Mutating a nanobody against a DUF3192 domain-containing protein

The target was a DUF3192 domain-containing protein from Cyanobacteriota: MVAGGSVLALAALLISPNINPDQAQEAEAFTCIRQEQPKSLVSRDQVKKLLDTDLQAPKATVQEFLHAPYCVLSPGKTEAGLPAEREAYPLEFDPQTWLVVLYDGDRYVGYDFRFR

The starting nanobody, numbered sequentially along its chain, was: QVQLQESGGGLVQAGGSLRLSCKASGIISSIPAETWYRQAPGKERELVALILKGGYFFTVDSVKGRFTISRDNVQNTVYLEMNNLKPEDTAVYYCNALGGSGRSNYWGQGTQVTVSS

Backbone model:
């Protein structure tokens, strides 16, 4: 009698068949993949300082004044199309809006604002 | 694919007023943030004002109470209303819009503001 091999279920079952590709991409784009500092907020002065910070500044330099992010989001893309880390900071003056800071490795490469 | 065109600059006497406009065109679905920067001769470019999609805005301390940023979503135009102008406000003023996927910033060509004493 040949023993039936068990086929291991792959994690591919995690994708719901009811979610179209556009909605799946949007959900991943807004989902924290790692929580960092639950009380993180950024002020107007911190936003002004980020906007005045040169691109390619070290991540440590940026985090010196922004501190730890609220969370890390799914990766975005650099100008070259490579994944970039995204760190999210709710705005103190408009908490429904997040400042999103983009890093390529340990270099600051851009920012975005996401409205909830 | 977004193009910005500034207008409204010119020569004005100290104490006067100007209204700068930044009209956005091209493929515009939603622009999360727009800013005004200025660059005086021999100085680095500096932030002047920011407006967010939700309507929240702020200005830097050097122009607080004198400059106001606003947006007309029907015209896709951001305004910088400058009052009580001083000679130190003399600069080329640039608008910038954050847009597109990724971190694309769109810049206008700049408009000269000259404040004579």
């Amino acid at each position: 009698m040949v023993a039936g091999g068990s086929v291991l279920a792959l994690a591919a079952l995690l994708i719901s068949p009811n979610i179209n590709p556009d909605q799946a991409q949007e959900a991943e784009a807004f989902t924290c993949i790692r929580q960092e500092q639950p009380k993180s907020l950024v002020s107007r002065d911190q936003v002004k300082k980020l906007l005045d910070t040169d691109l390619q500044a070290p991540k440590a330099t940026v985090q010196e004044f922004l501190h730890a992010p609220y969370c890390v989001l799914s990766p975005g893309k650099t100008e070259a199309g490579l994944p970039a880390e995204r760190e999210a900071y709710p705005l103190e003056f408009d908490p429904q809006t997040w400042l999103v800071v983009l890093y390529d490795g340990d270099r600051y490469v851009g920012y975005d604002f996401r409205f909830r | 694919q977004v193009q910005l065109q500034e207008s409204g600059g010119g020569l004005v006497q100290a104490g006067g007023s100007l209204r700068l406009s930044c009209k956005a065109s091209g493929i515009i679905s939603s622009i999360p943030a727009e800013t005004w920067y200025r660059q005086a001769p021999g100085k680095e470019r500096e932030l002047v004002a920011l407006i967010l999609k939700g309507g929240y805005f702020f200005t830097v301390d050097s122009v607080k109470g004198r400059f106001t940023i606003s947006r007309d979503n029907v015209q896709n135009t951001v305004y910088l209303e400058m009052n009580n102008l001083k000679p130190e406000d003399t600069a080329v003023y640039y608008c910038n819009a954050l847009g597109g996927s990724g971190r694309s910033n769109y810049w206008g060509q700049g408009t000269q503001v000259t404040v004579s004493s």

Every structure and outcome here came from a computer prediction of the interface, and none was measured in a laboratory.

The first trial combined p.Lys53Arg and p.Tyr56Gly in CDR2 with p.Ser101Leu in CDR3, and predicted affinity increased greatly. The binder's Tyr56 had rested against target Phe93 and Asp94, whereas glycine hydrogen bonded to Asp94 through its backbone. Perhaps removing the ring let the loop approach more closely. The new Leu101 reached target Glu79, while Arg53 lost the lysine's contact with target Phe115. No single mutation could take the credit, and all three entered the working design.

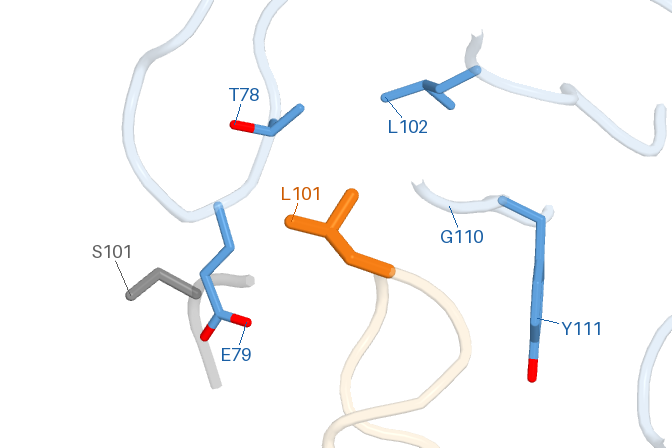
Here is p.Ser101Leu near target Thr78 and Glu79, with the old side chain gray, the new one orange and target residues blue. In every panel, a dashed line is a polar contact in that particular model; some don't hold up in repeat predictions, and the text doesn't count them.

Trial 2 paired p.Leu50Gly with p.Gly56Ser, both in CDR2, and gave a poorer predicted binder, which was set aside. Leu50 had brushed target Val47 and Leu51, but glycine held no steady contact. Ser56 lay against target Phe93 and hydrogen bonded to Asp94, and the backbone of binder Phe57 and Thr59 gained bonds to the target. Losing the leucine's hydrophobic bulk, or the glycine's flexibility, may have outweighed those gains.

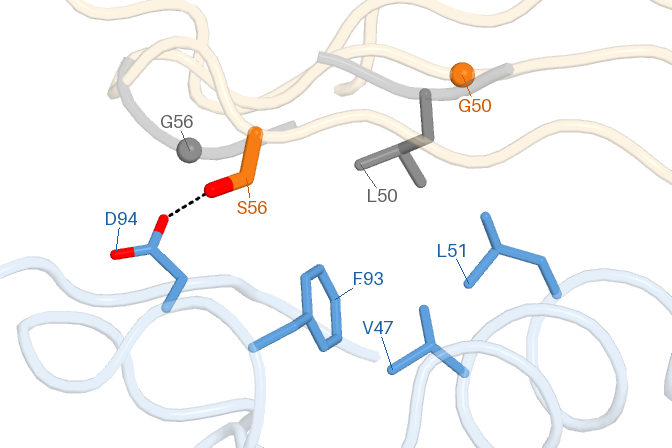
The mutations p.Leu50Gly and p.Gly56Ser appear with target Val47, Leu51, Phe93 and Asp94.

With p.Gly100Ser and p.Leu101Val in trial 3, computed binding went up. Both new CDR3 residues only grazed target Asp112, and the leucine's contact with target Glu79 disappeared. The gains lay elsewhere: binder Phe57 and Thr59 made backbone hydrogen bonds to target Arg44 and Lys48, respectively, and framework Asp61 formed a salt bridge with that lysine. This suggested an indirect effect on how the nanobody sat against the target's helix. Both mutations were carried forward.

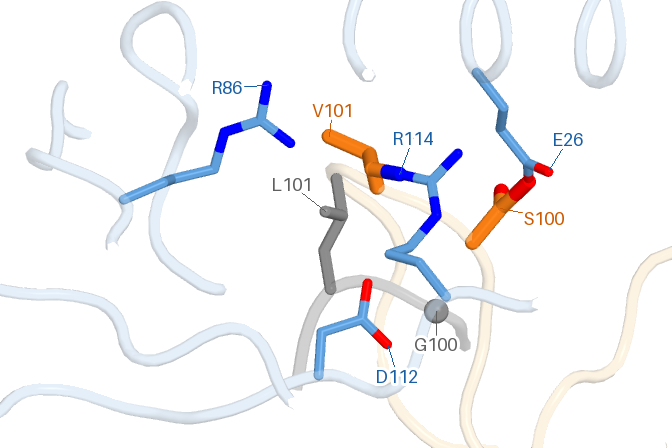
Target Glu26, Asp112 and Arg114 are drawn with p.Gly100Ser and p.Leu101Val.

Trial 4 made a single CDR2 mutation, p.Phe57Val, and scored far below the working design. Phe57 had bonded to target Arg44 through its backbone, which valine could in principle also do, yet the variant could not be placed reliably on the target. The contacts did not explain this loss.

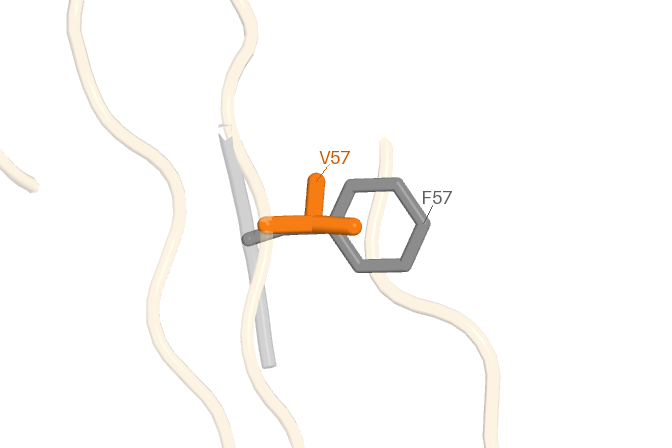
This view shows p.Phe57Val, with no target residue near enough to draw.

In trial 5, p.Ser29Trp and p.Phe57Met left predicted affinity about the same, and neither was kept. Position 29 in CDR1 made no lasting contact with either side chain, and Met57 preserved the backbone bond to target Arg44. Position 57 therefore did not seem to need a ring, and valine's trouble may have been its short, branched shape.

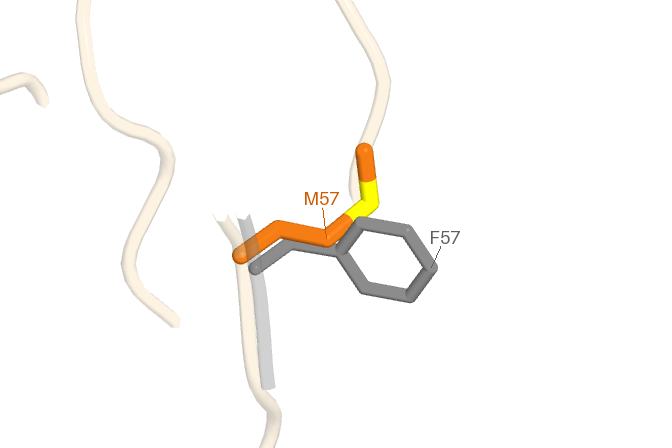
The mutation p.Phe57Met is shown without target residues, none being close enough.

Trial 6, p.Ala33His in CDR1, scored level with the working design. Histidine leaned on target Phe113 just as alanine had, and binder Val101 picked up a contact with target Gly110. There was apparently room for a ring here but no clear reward, so alanine stayed.

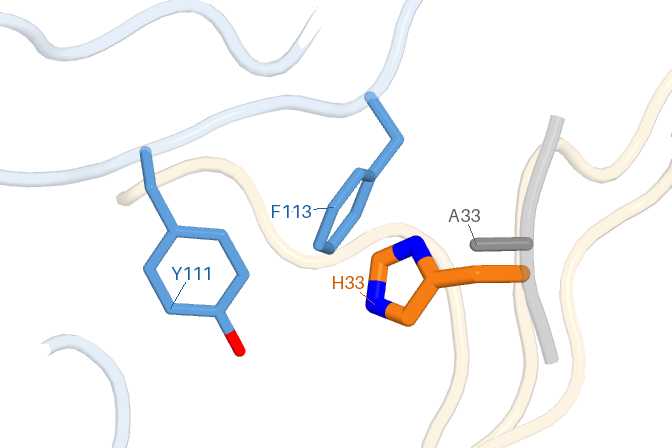
Here p.Ala33His sits beside target Tyr111 and Phe113.

Trial 7 introduced p.Gly54Ser in CDR2 and p.Ser100Arg in CDR3, and computed binding hardly moved. Both positions had only skimmed the target. Now Ser54 hydrogen bonded to target Asp94 and Thr97, and Arg100 formed a salt bridge with target Asp112. However, the arginine also approached the like charge of target Arg114, and the pose shifted, costing binder Gly56 its bond to Asp94. Gains and losses plausibly cancelled, and the pair was not adopted.

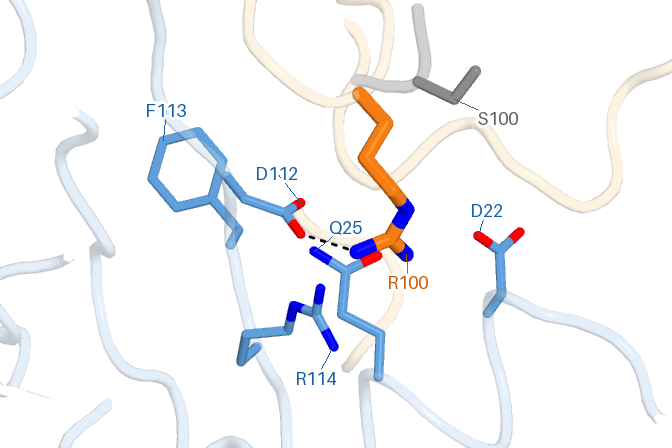
The mutation p.Ser100Arg appears with target Asp112, Phe113 and Arg114.

The mutations of trial 8, p.Gly56Ile, p.Phe58Leu and p.Gly99Ser, were together expected to reduce affinity sharply. Ile56 touched target Phe93 and Asp94 but lacked the glycine's backbone bond. Leu58 still met the target's helix at Arg44, Val47 and Lys48, but no longer reached Phe93, and Ser99 held no steady contact. The nanobody shifted, and its Pro32 and Leu50 came off target Phe113. Added bulk at 56 and a smaller side chain at 58 may both have unsettled CDR2.

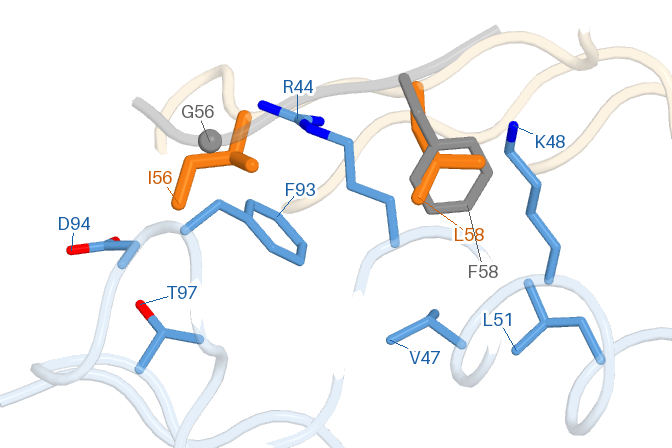
Target Arg44, Val47, Lys48, Phe93 and Asp94 accompany p.Gly56Ile and p.Phe58Leu.

Trial 9 joined p.Pro32Ile in CDR1 to p.Arg53Ser in CDR2, and predicted affinity decreased steeply. In the working design, Pro32 lay on target Phe113 and Arg53 had settled against target Phe115. The variant had no dependable pose. Proline's rigidity or arginine's long reach may have mattered along this aromatic strand, but the trial could not separate them.

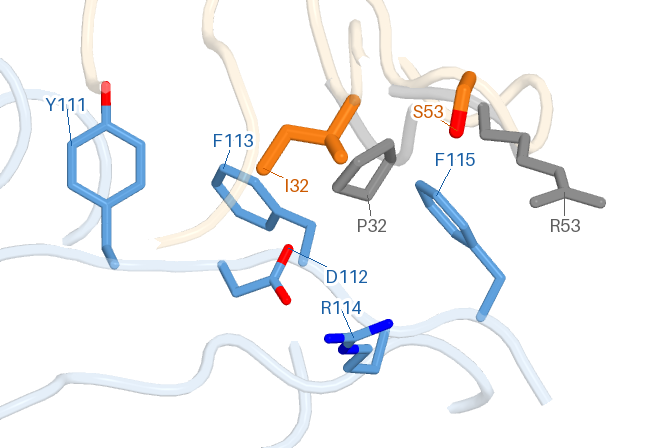
Here p.Pro32Ile and p.Arg53Ser are shown with the target strand from Tyr111 to Phe115.

Trial 10, with p.Gly56Asp, p.Val101Leu and p.Ser104Glu, produced a far poorer predicted binder. Its position on the target was uncertain, so only the old contacts offered clues. Binder Gly56 had bonded to target Asp94, and an aspartate there would probably have set two negative charges side by side. Leucine had been accommodated at 101 before, and Ser104 had no steady contact, making position 56 the leading suspect.

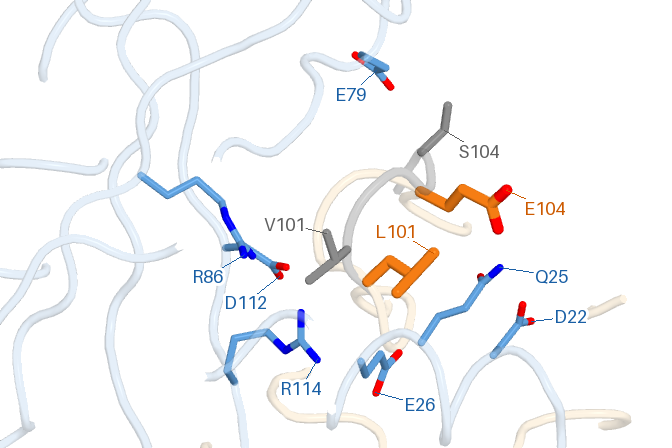
The mutations p.Val101Leu and p.Ser104Glu are overlaid on the earlier pose with target Glu26, Glu79 and Asp112.

After p.Ser30Ala, p.Thr59Ser and p.Ser104Thr in trial 11, predicted affinity was essentially unchanged. Binder positions 30 and 104 still had no stable partner, and Ser59 kept the bond to target Lys48, as one might expect of a backbone interaction. Framework Tyr37 gained a hydrogen bond to target Tyr111 without evident benefit, and the working design stood.

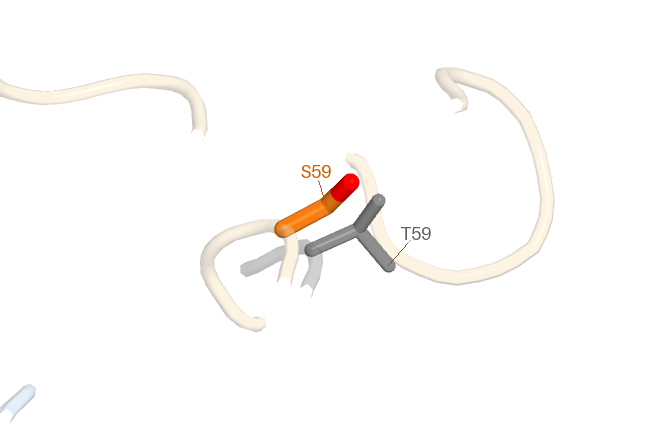
This view shows p.Thr59Ser, with no target residue within drawing distance.

In trial 12, p.Leu52Arg and p.Ser104Asp sent computed binding far down. Leu52 in CDR2 had nestled against target Phe93, Asp94 and Phe113, whereas Ser104 in CDR3 had no regular contact. No trustworthy pose emerged for the variant. Burying a charge between two aromatic rings was a likely cost, even with an aspartate nearby, although the new acid at 104 could have contributed.

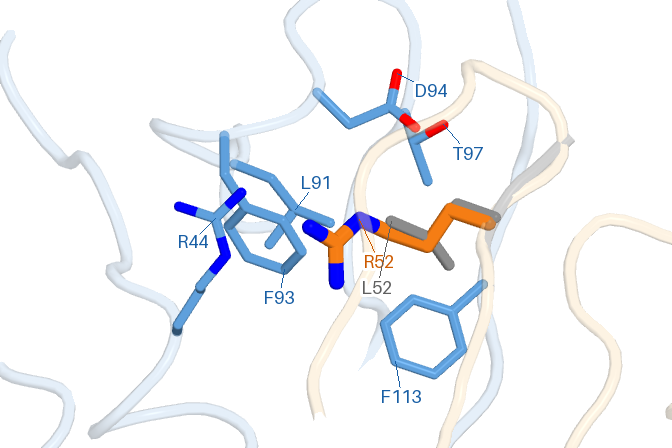
Here p.Leu52Arg is overlaid on the earlier pose among target Phe93, Asp94 and Phe113.

Trial 13 brought together p.Ala33Ser, p.Leu50Trp and p.Arg53Ser, and scored far below the working design. Binder Ala33 and Leu50 had both touched target Phe113, and binder Arg53 had rested on target Phe115. The prediction did not settle on a convincing complex. Tryptophan may have been too large for the space, though p.Arg53Ser had now appeared in two heavy losses.

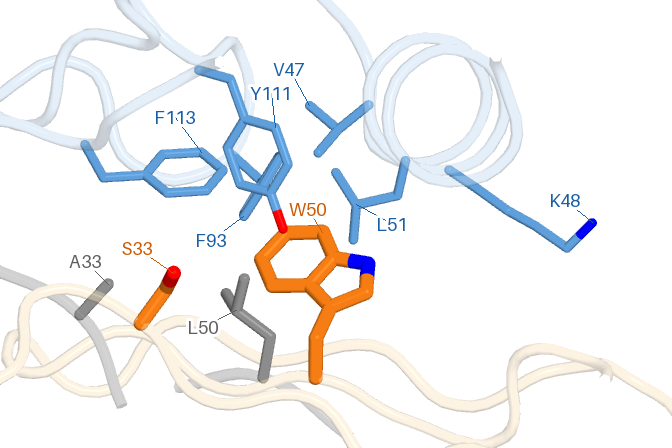
Target Val47, Leu51, Phe93 and Phe113 are drawn with p.Leu50Trp and p.Ala33Ser.

For trial 14 the mutations were p.Ile27Asp, p.Leu52Ile and p.Leu98Val, one in each CDR, and predicted affinity decreased greatly. Ile27 had made no steady contact, but Leu52 had touched target Phe93 and Phe113, and Leu98 had touched target Tyr111 and Phe113. Both leucines gave way to residues that branch closer to the backbone, which may have spoiled the fit. Without a reliable pose, that remained a guess.

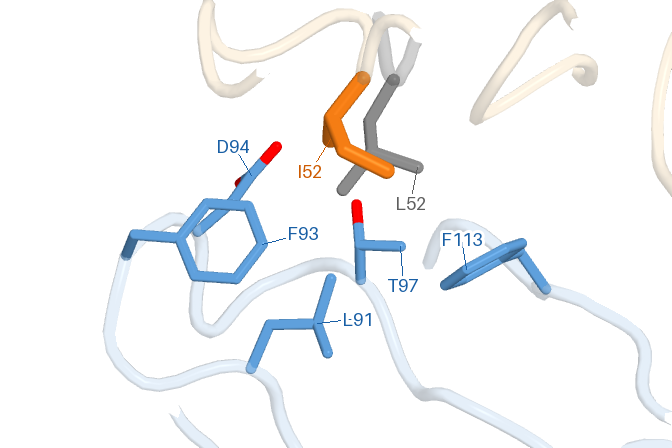
The mutation p.Leu52Ile appears among target Leu91, Phe93, Thr97 and Phe113.

Trial 15 combined p.Phe58Trp with p.Val101Leu and was a much poorer predicted binder. Phe58 had spanned target Arg44, Val47, Lys48 and Phe93, while Val101 had only brushed target Asp112. The variant could not be positioned with confidence. Since an earlier working design had carried Leu101, the likelier cause was that tryptophan's double ring overfilled the phenylalanine's site.

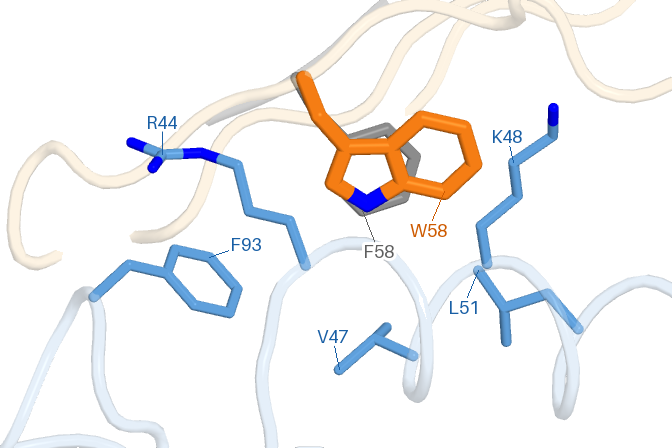
Here p.Phe58Trp faces target Arg44, Val47, Lys48, Leu51 and Phe93.

The lone mutation in trial 16, p.Leu98Arg in CDR3, was expected to enhance affinity. Leucine had lain against target Tyr111 and Phe113. Arginine gave up Phe113 but stayed on Tyr111 and added a hydrogen bond to its backbone. Its long hydrocarbon stem and polar tip probably suited a strand offering both a ring and a backbone carbonyl. Binder Tyr37 also bonded to target Tyr111, and binder Asn105 met target Glu79. The mutation joined the working design.

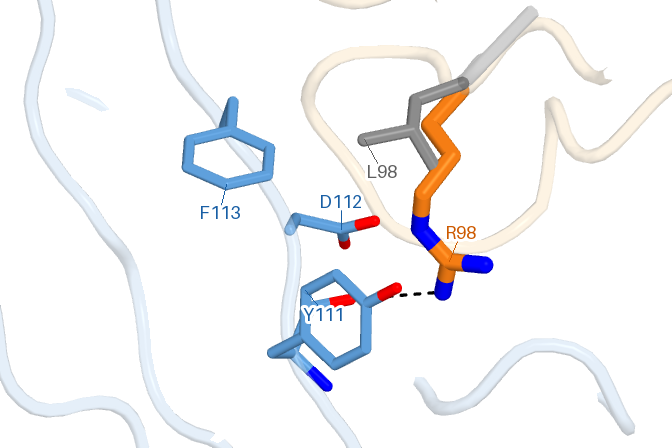
Target Tyr111, Asp112 and Phe113 are shown around p.Leu98Arg.

Trial 17 made p.Leu52Tyr, p.Phe58Ile and p.Arg103Gln, and computed binding went down sharply. Locally, little looked amiss: Tyr52 kept the leucine's aromatic partners and hydrogen bonded to target Asp94, Ile58 retained the phenylalanine's neighbours, and Gln103 made a backbone bond to target Glu79. But the nanobody moved, separating its Pro32, Tyr37 and Leu47 from target Phe113, Tyr111 and Leu51, respectively. New contacts, including a salt bridge from binder Arg53 to target Asp112, apparently did not compensate.

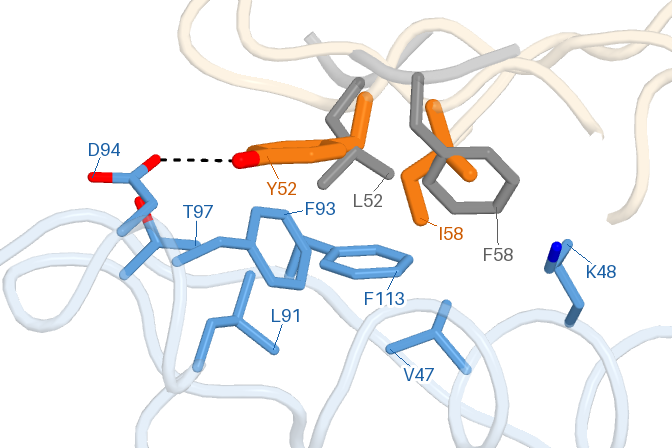
The mutations p.Leu52Tyr and p.Phe58Ile appear with target Val47, Lys48, Phe93, Asp94 and Phe113.

The best design overall came from trial 16 and carried p.Lys53Arg, p.Tyr56Gly, p.Leu98Arg, p.Gly100Ser and p.Ser101Val. It was a far better predicted binder than the starting nanobody, with a confidently modelled interface, and its sequence was: QVQLQESGGGLVQAGGSLRLSCKASGIISSIPAETWYRQAPGKERELVALILRGGGFFTVDSVKGRFTISRDNVQNTVYLEMNNLKPEDTAVYYCNARGSVGRSNYWGQGTQVTVSS

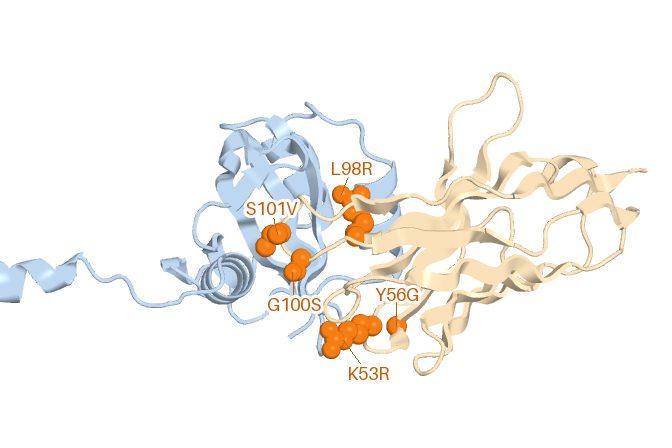
The whole complex shows the target in pale blue and the binder in pale orange, with side chains that differ from the start as orange spheres.

So what did this target want? The predictions favored closely fitting hydrophobic side chains over its Phe93 and Phe113 and the neighbouring helix. On the binder, that meant leucines at 50 and 52 and phenylalanine at 58, supported by Pro32, Ala33 and framework Leu47, with Arg53 lying along target Phe115.

Around that core, they favored specific polar contacts. Glycine at binder position 56 offered its backbone to target Asp94, the backbone at 57 and 59 met target Arg44 and Lys48, and binder Asp61 paired with that lysine. Arginine at 98, against target Tyr111, was the only gain traced to a single mutation. Binder Ser100 and Asn105 added hydrogen bonds, the first to target Glu26 and Arg114 and the second to target Glu79.

The predictions argued against valine at binder position 57, although methionine was tolerated. Less certainly, because these mutations came in groups, they argued against a side chain at 56, against resizing, reshaping or charging the residues at 50, 52 and 58, and against serine at 53. Extra hydrogen bonds and salt bridges brought no predicted gain when the nanobody shifted and gave up contacts with the target's aromatic core.